# Mutating a minibinder against an NTF2 family protein

The binder covered a mixed surface on its target, a nuclear transport factor 2 family protein from Actinomycetes. Helices, strands and loops all contributed, setting arginines and histidines beside a cluster of aromatic and aliphatic side chains.

Target sequence: MTETRTPPPATRTPATPEQFVSVQHFLNRQMQLLDDGRAADWAATFTEDGVFAQDTRPEGRRGRAVLAERMQHHAGVLAARGLTRRHWIGMLSVERSEDGEDQGQVRARYYAIVVDTPADGEAALHLSTVCDDVLVPDGDGWLVAHRYIHHDNHRP

Starting binder, 94 residues: MEKIEFDEFEDFKETIRKAHELLRESPENFPEAKELLQQLYEYYSKKPKIDPDFLEELKFIKDYIKSEPLKEDNYEEFYDFIYDLYEDLFYGFT

The predicted pose of the binder on its target:
Amino acid sequence: MTETRTPPPATRTPATPEQFVSVQHFLNRQMQLLDDGRAADWAATFTEDGVFAQDTRPEGRRGRAVLAERMQHHAGVLAARGLTRRHWIGMLSVERSEDGEDQGQVRARYYAIVVDTPADGEAALHLSTVCDDVLVPDGDGWLVAHRYIHHDNHRP
Amino acid sequence: MEKIEFDEFEDFKETIRKAHELLRESPENFPEAKELLQQLYEYYSKKPKIDPDFLEELKFIKDYIKSEPLKEDNYEEFYDFIYDLYEDLFYGFT
Repeated sequence: MTETRTPPPATRTPATPEQFVSVQHFLNRQMQLLDDGRAADWAATFTEDGVFAQDTRPEGRRGRAVLAERMQHHAGVLAARGLTRRHWIGMLSVERSEDGEDQGQVRARYYAIVVDTPADGEAALHLSTVCDDVLVPDGDGWLVAHRYIHHDNHRP
Repeated sequence: MEKIEFDEFEDFKETIRKAHELLRESPENFPEAKELLQQLYEYYSKKPKIDPDFLEELKFIKDYIKSEPLKEDNYEEFYDFIYDLYEDLFYGFT
């Protein structure tokens, strides 16, 4: 029997409206944890072996402990410099994973822009990025299994 | 160069960027990148007054230099440390 040799149909399926709203809420809250300097809480939004990668270092960092430690240090840097940093996300799209092996997993793609405001200065655009996330269900919410960040100003 | 004061945040950032580039180019550049970090630390450790913009990164460097990685020729740990500084100074978490 040879019908299985026909290429399978495209499996990229938009998330349901309920999944989309749930992912939007999760990402909004996660960015607020990050902006508030809540390192342990932010790291807990990743899976235990979750990966945070960037185009400047594509292999990234793995695991909640290292992510919390790095974010805590970074929050200290911003505080010492008197900077208020805010991550603004938008243009979210959410699709179900093509891999049927990870039931309920979704892929999220969104823009993230970073605005820095000195205590007595003007808000300034710091970064313009595109993020690609692999999200896995966690009860009624989500965890980040893998995040990849492309910085618009990065040239390898 | 100069007896740059390193009192300008840009000079500090550019030194770390150079160290990062050296390590990205080749593991053979490890001694040169290490010397850059040691020179930067030595310069700032002699300053009685530190610009607040440098404080946390200088503490980070101080803690690292006193650790075992600088006593060992451990390219991977050193590269990770320099990348952490580079990330802090030029990007951050998104």

Every structure here was a computer model, and every effect on binding was predicted from those models rather than measured. All mutations were in the binder, and each mutant was built from and compared with the best design so far.

## 1. Tyr91Leu

Tyr91, in the binder's C-terminal loop, lay against target Thr56 and His151 and made a backbone hydrogen bond to target His126. With leucine there, predicted affinity rose sharply, and this mutant became the best design so far.

Leu91 kept those contacts and added a backbone hydrogen bond to target Arg85. The smaller side chain probably let the loop settle more closely while still covering the same patch.

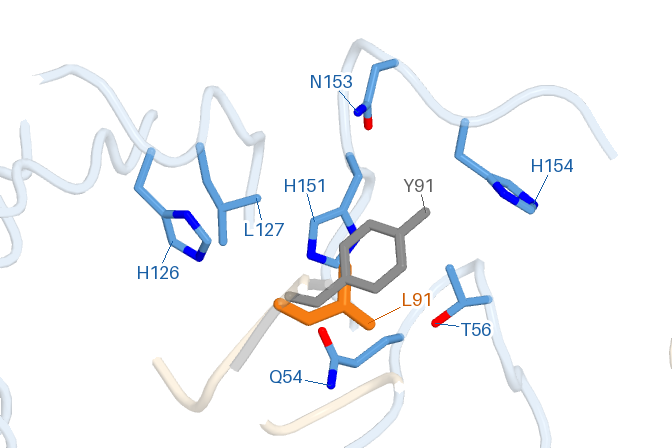
Tyr91Leu near target Thr56, His126 and His151, with the old side chain gray, the new one orange and target residues blue. Each close-up shows one of several predicted models, with close polar atoms joined by dashes; the text follows the consensus of the predictions, so the two can differ.

## 2. Asp53Asn

Asp53, in the loop before the binder's third helix, rested against target Arg81. Predicted affinity was essentially unchanged, and the mutation was set aside.

Asn53 made a backbone hydrogen bond to Arg81, which also gained a salt bridge from binder Glu57. These may simply have offset the loss of a nearby negative charge.

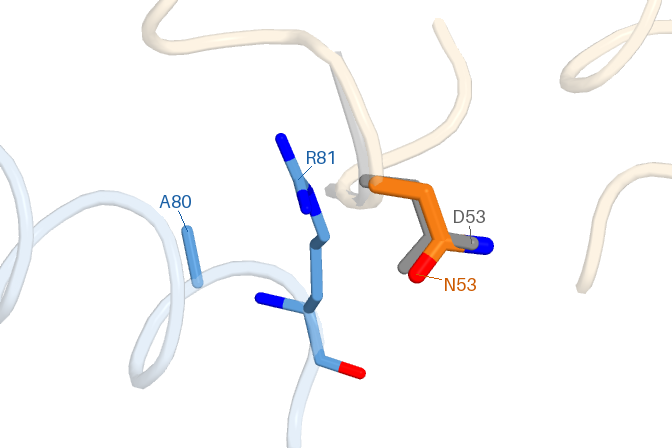
Asp53Asn beside target Ala80 and Arg81.

## 3. Tyr83Phe

Tyr83, on the binder's fourth helix, hydrogen-bonded to target Thr56 and leaned on both it and Arg57. Removing the hydroxyl was predicted to destabilize the complex, so tyrosine stayed.

Phe83 touched target Gln54, Thr56, Arg57 and Arg61 but could not make the hydrogen bond, and binder Leu91 lost contact with Thr56. A purely nonpolar ring seemed a poorer match for this polar patch.

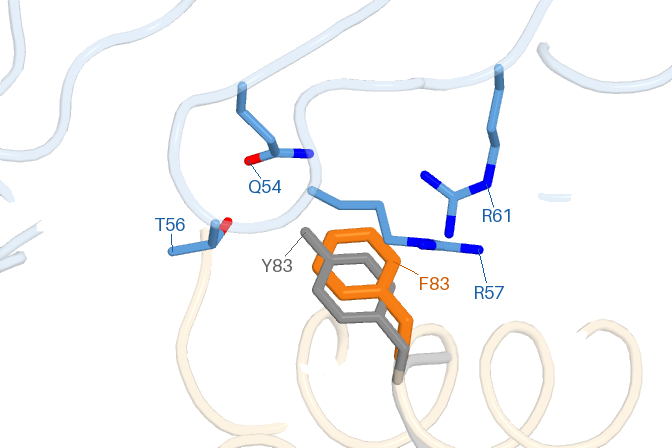
Tyr83Phe among target Gln54, Thr56, Arg57 and Arg61.

## 4. Tyr86Trp/Glu87Leu/Asp88Lys/Phe90Leu

In the fourth helix, Glu87 formed salt bridges with target Arg61 and Arg70 and a hydrogen bond to Gln54. Asp88 paired with target Arg70 and hydrogen-bonded to His73 and His74. Tyr86 grazed target Thr56, and Phe90 grazed His126 and Leu127. Predicted affinity fell steeply, and the mutant was discarded.

The model could not place this binder reliably, so no new contacts could be read. Removing two acids and adding a lysine opposite arginines was a plausible cause, though no mutation was isolated.

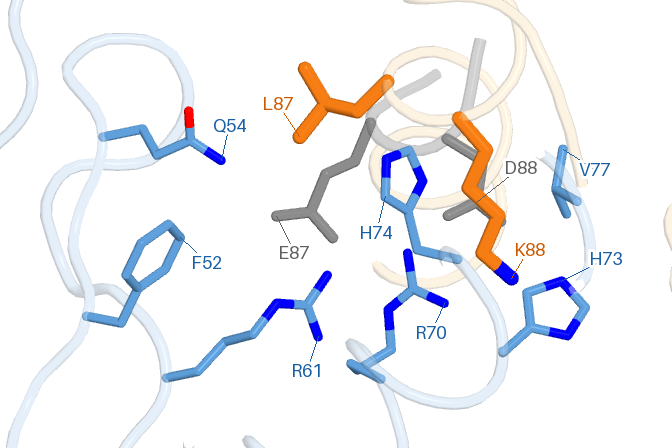
Glu87Leu and Asp88Lys overlaid on the earlier design's pose, near target Arg61, Arg70, His73 and His74.

## 5. His20Tyr

His20, on the binder's first helix, had no consistent contact with the target. Tyrosine left predicted affinity about level and was not kept.

Tyr20 reached the backbone of target Thr56 with a hydrogen bond. At the rim of the interface, such a bond may gain little over one to water.

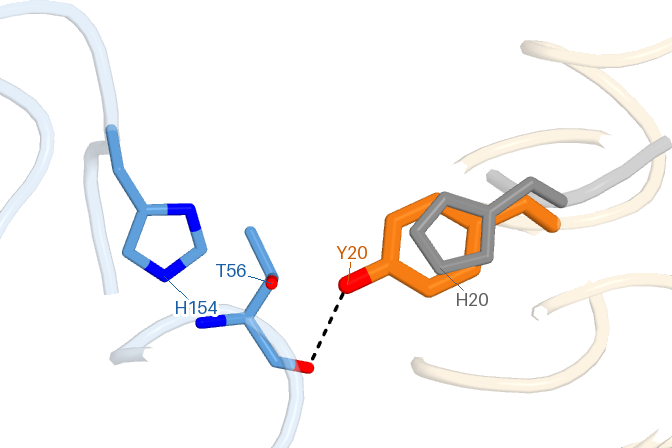
His20Tyr near target Thr56 and His154.

## 6. Phe9Leu/Phe60Trp/Asp88Leu

Phe9 in the first helix touched target Arg81, Phe60 in the third lay against target His73, and Asp88 bonded to target Arg70, His73 and His74. Together the mutations lowered predicted affinity, and none was retained.

Leu9 lost touch with the target, while Trp60 stayed on His73. Leu88 traded the salt bridge and hydrogen bonds for nonpolar contact with target His74 and Val77. That trade was a likely cost, although the other mutations may have contributed.

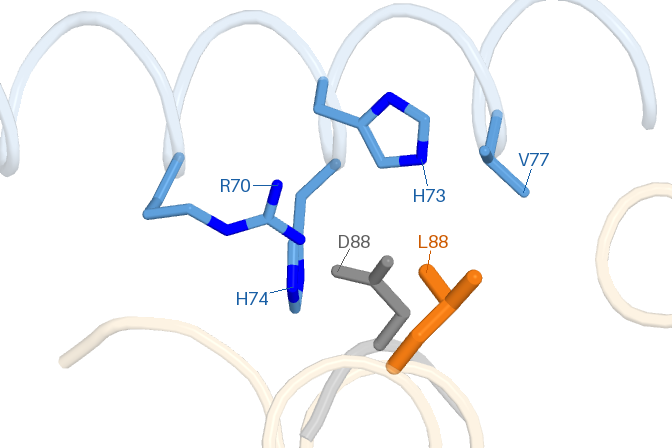
Asp88Leu facing target Arg70, His73, His74 and Val77.

## 7. Asp7Glu/Asp53Asn/Glu56Val/Phe60Asp

Asp7 in the first helix made no lasting target contact. Asp53 touched target Arg81, and in the third helix Glu56 and Phe60 met target Val77 and His73, respectively. This combination was predicted to stabilize the complex and became the best design so far.

Glu7 remained out of contact, Asn53 made its backbone hydrogen bond to Arg81, Val56 sat against Val77, and Asp60 hydrogen-bonded to His73. Binder Glu57 and Asp88 also gained bonds to Arg81. Since Asp53Asn alone had been neutral, the gain may have come from matching valine with valine and an acid with histidine, but neither was tested separately.

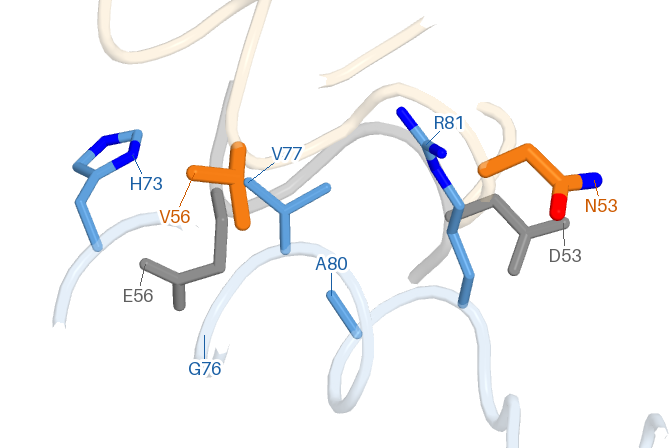
Glu56Val and Asp53Asn near target Val77, Ala80 and Arg81.

## 8. Arg24Gln/Glu35Lys/Phe90Tyr

Arg24 in the first helix hydrogen-bonded to target His154, Glu35 in the second had no regular partner on the target, and Phe90 skimmed target His126 and Leu127. No clear change in affinity was predicted, and the mutant was left behind.

Gln24 gave up the hydrogen bond and only brushed target Thr56, while Lys35 and Tyr90 behaved like their predecessors. The bond to His154 appeared dispensable.

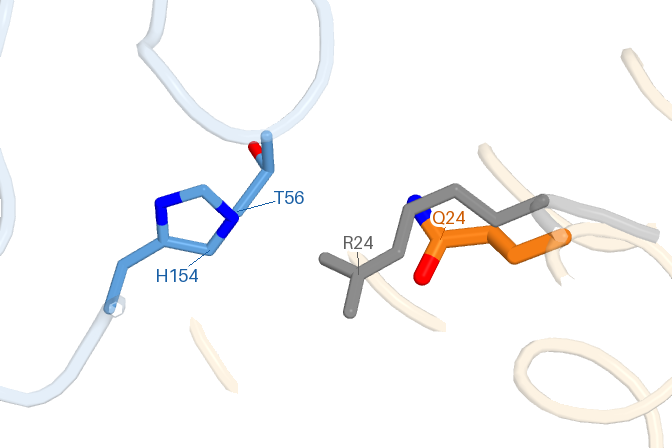
Arg24Gln near target Thr56 and His154.

## 9. Ile4Lys

Ile4, near the binder's N-terminus, lay outside the interface. Predicted affinity held steady with lysine, and the mutation was not adopted.

Lys4 did not engage the target either, which probably explained the indifference.

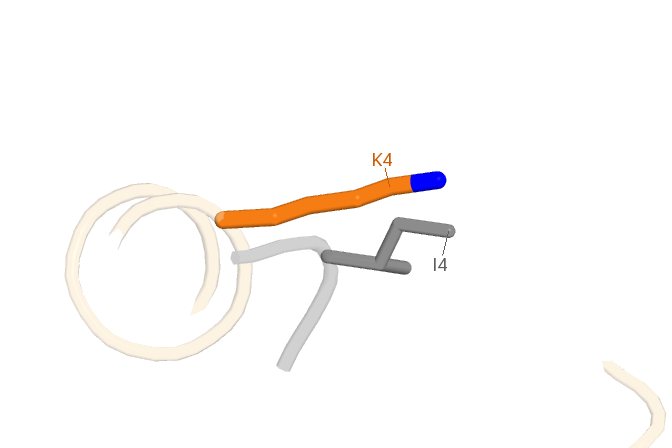
Ile4Lys, with no target residue close enough to draw.

## 10. Tyr86Trp/Asp88Ile/Phe90Met

Tyr86 now rested on target Thr56, and Phe90 lightly touched target His126 and Leu127. Asp88 paired with target Arg70, hydrogen-bonded to His74, touched Val77 and made a backbone hydrogen bond to Arg81. The mutant was predicted to destabilize the complex severely and was dropped.

Trp86 and Met90 preserved the old contacts, but Ile88 only lay against His74 and Val77. The lost polar bonds at binder position 88 were the likeliest cause, though the three mutations could not be separated.

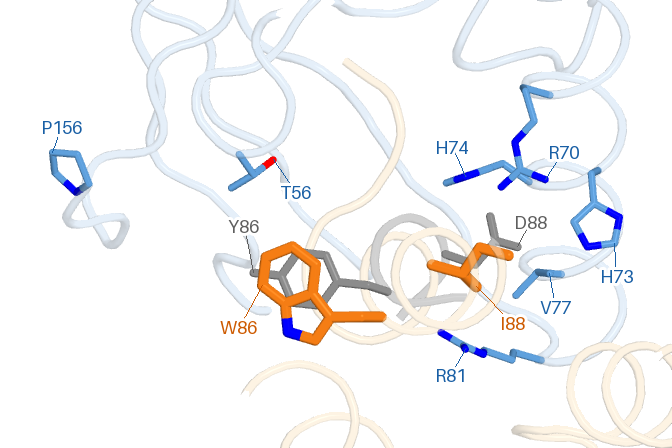
Asp88Ile and Tyr86Trp with target Thr56, Arg70, His74, Val77 and Arg81.

## 11. Arg17Ala/Tyr86Asn/Leu91Ala

Arg17 in the first helix had no stable target contact. Tyr86 and Leu91 both covered target Thr56, and Leu91 also met target His151. Predicted affinity fell, so all three original residues stayed.

Ala17 and Asn86 made no consistent contacts. Ala91 kept its backbone hydrogen bonds and His151 but no longer reached Thr56, and binder Tyr83 lost its hydrogen bond to that threonine. The shorter side chains probably left Thr56 too exposed.

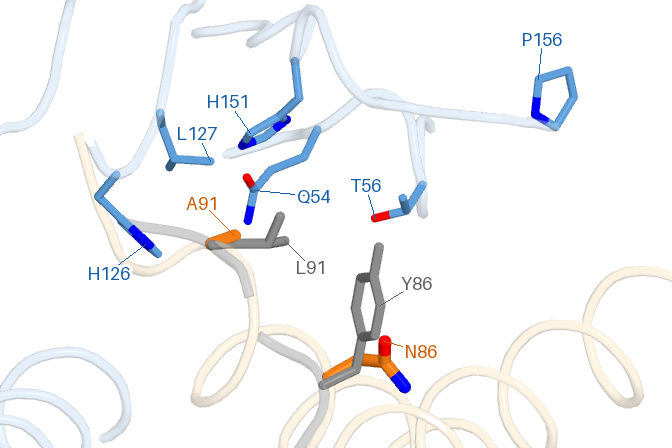
Leu91Ala and Tyr86Asn near target Thr56, His126 and His151.

## 12. Tyr79Phe/Tyr83Trp/Glu87Phe

Along the fourth helix, Tyr79 brushed target Thr56 and Arg57, Tyr83 hydrogen-bonded to target Gln54 and Thr56, and Glu87 bonded to target Gln54, Arg61 and Arg70. The complex was predicted to be about as stable as before, and the mutant was not taken forward.

Phe79 drifted out of contact. Trp83 lay against Gln54, Arg57 and Arg61, and Phe87 against Arg61 and target Phe52. Broad aromatic contact may have compensated for the lost polar bonds, suggesting that neither the Tyr83 hydroxyl nor the Glu87 charge was indispensable.

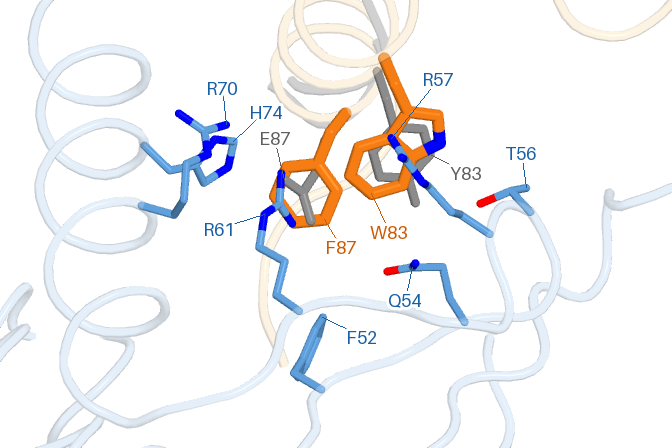
Tyr83Trp and Glu87Phe among target Phe52, Gln54, Arg57, Arg61 and Arg70.

## 13. His20Tyr

In the current design, His20 made glancing contact with target Thr56. Tyrosine again made no real difference to predicted affinity and was not carried forward.

Tyr20 hydrogen-bonded to the Thr56 backbone, and binder Arg24 to the backbone of target Arg155. These peripheral bonds apparently added little.

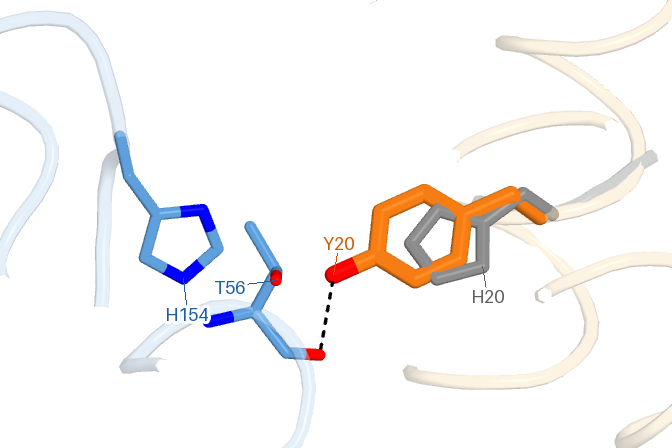
His20Tyr beside target Thr56 and His154.

## 14. Tyr86Arg

The ring of Tyr86 lay on target Thr56. Arginine was predicted to destabilize the complex, and tyrosine was retained.

Arg86 found no lasting partner, binder Asp88 lost its hydrogen bond to target His74, and binder Leu91 shifted off target His151. Like asparagine earlier, arginine left the Thr56 contact unfilled, and its charge may also have been unwelcome near an arginine-rich surface.

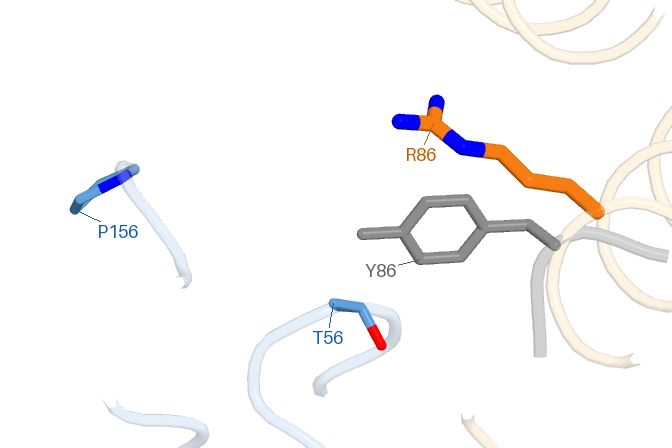
Tyr86Arg near target Thr56 and Pro156.

## 15. His20Tyr/Ile50Pro/Leu55Val

His20 grazed target Thr56, while Ile50 in a loop and Leu55 in the third helix had no persistent target contacts. Predicted affinity rose, making this mutant the best design so far.

Tyr20 made its usual bond to the Thr56 backbone, Pro50 stayed clear of the target, and Val55 just reached target Ala80. The contacts did not explain the gain, since His20Tyr alone had been neutral. Proline may have stiffened the loop, but it was not tested alone.

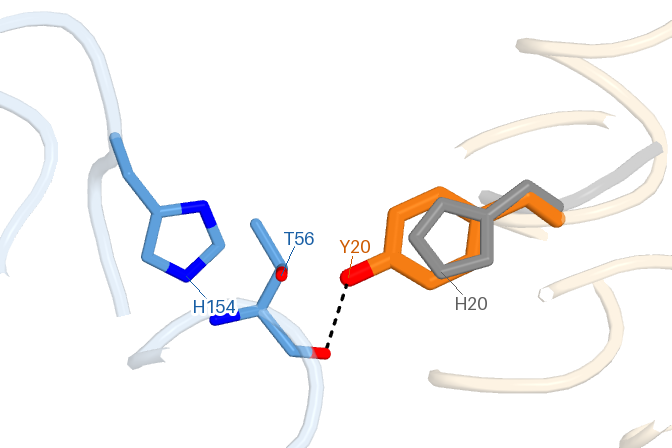
His20Tyr with target Thr56 and His154.

## 16. Tyr83Glu/Asp84Trp/Asp88Pro

Tyr83 contacted target Thr56 and Arg57. One helical turn apart, Asp84 formed salt bridges with target Arg61 and Arg70, and Asp88 bonded to target Arg70, His74 and Arg81. A large fall in predicted affinity ruled this mutant out.

Glu83 paired with Arg57 and Arg61, Trp84 lay across target Glu69, Arg70 and His73, and Pro88 touched target His73, His74 and Val77. These contacts, even with binder Asp80 switching to Arg70, seemed unable to replace both aspartates. Proline may also have distorted the helix.

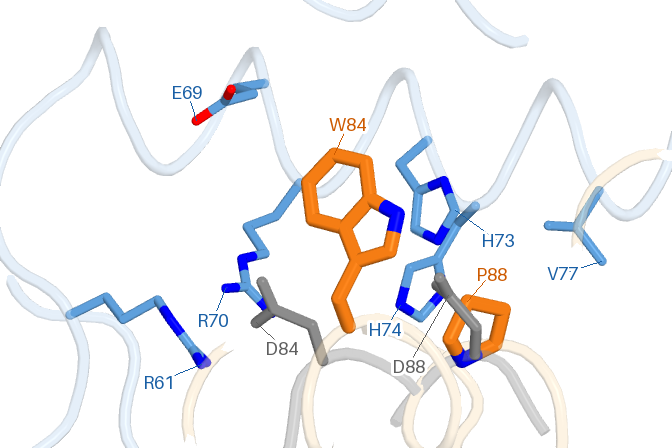
Asp88Pro and Asp84Trp near target Arg61, Arg70, His73 and His74.

## 17. Asp88Phe

Asp88 held its salt bridge to target Arg70 and its contacts with His74, Val77 and Arg81. Phenylalanine was predicted to destabilize the complex greatly and was not kept.

Phe88 lay against target His73 and His74 without any polar bond, and binder Asp84 lost its backbone hydrogen bond to Arg70. This single mutation supported the inference from the earlier combinations that the site favored a small acid.

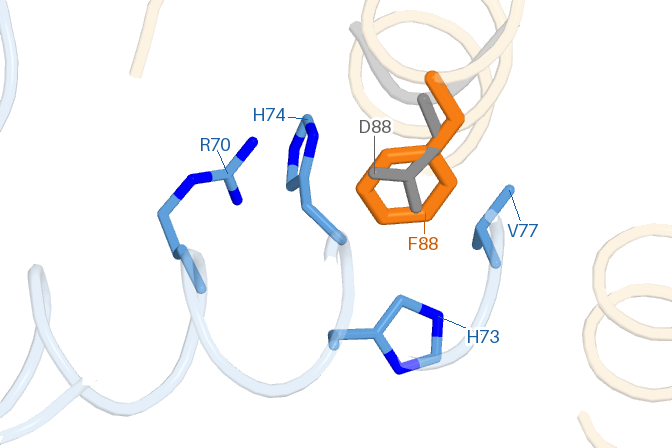
Asp88Phe facing target Arg70, His73, His74 and Val77.

## The final design

Mutant 15 was the best overall, with a confidently modelled interface and far higher predicted affinity than the start. It carried Asp7Glu/His20Tyr/Ile50Pro/Asp53Asn/Leu55Val/Glu56Val/Phe60Asp/Tyr91Leu.

Final sequence: MEKIEFEEFEDFKETIRKAYELLRESPENFPEAKELLQQLYEYYSKKPKPDPNFVVELKDIKDYIKSEPLKEDNYEEFYDFIYDLYEDLFLGFT

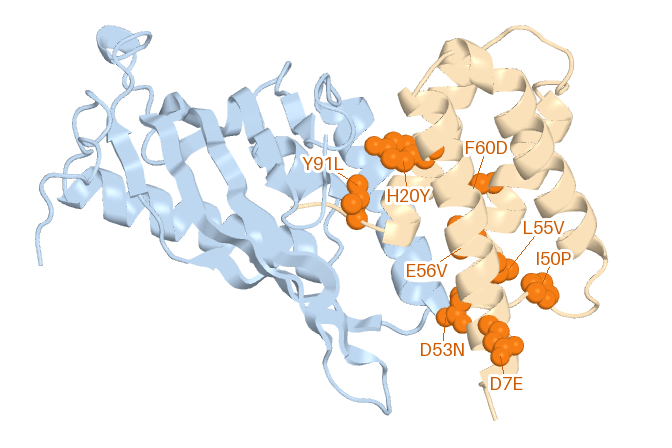
The final complex, with the target pale blue, the binder pale orange and side chains that differ from the start as orange spheres.

## What the target wants from a binder

The predictions favored acids on the binder's fourth helix facing target Arg57, Arg61 and Arg70. Asp88 was the clearest case, as every mutant that replaced it lost predicted affinity. Asp80 and Asp84 completed this charged face, while Glu87 could give way to phenylalanine in one combination.

Around target Thr56, the models preferred tyrosine at binder positions 83 and 86, and leucine over tyrosine at 91. Binder Phe93, never mutated, sat among target Trp42, Phe52, Met71 and His74. Binder Val56 against target Val77 and Asp60 against target His73 were favored as part of a group, whereas extra hydrogen bonds at the rim added little alone.

The predictions argued against nonpolar or basic residues at binder position 88, arginine at 86, phenylalanine at 83, and shortening the side chains at 86 and 91 together.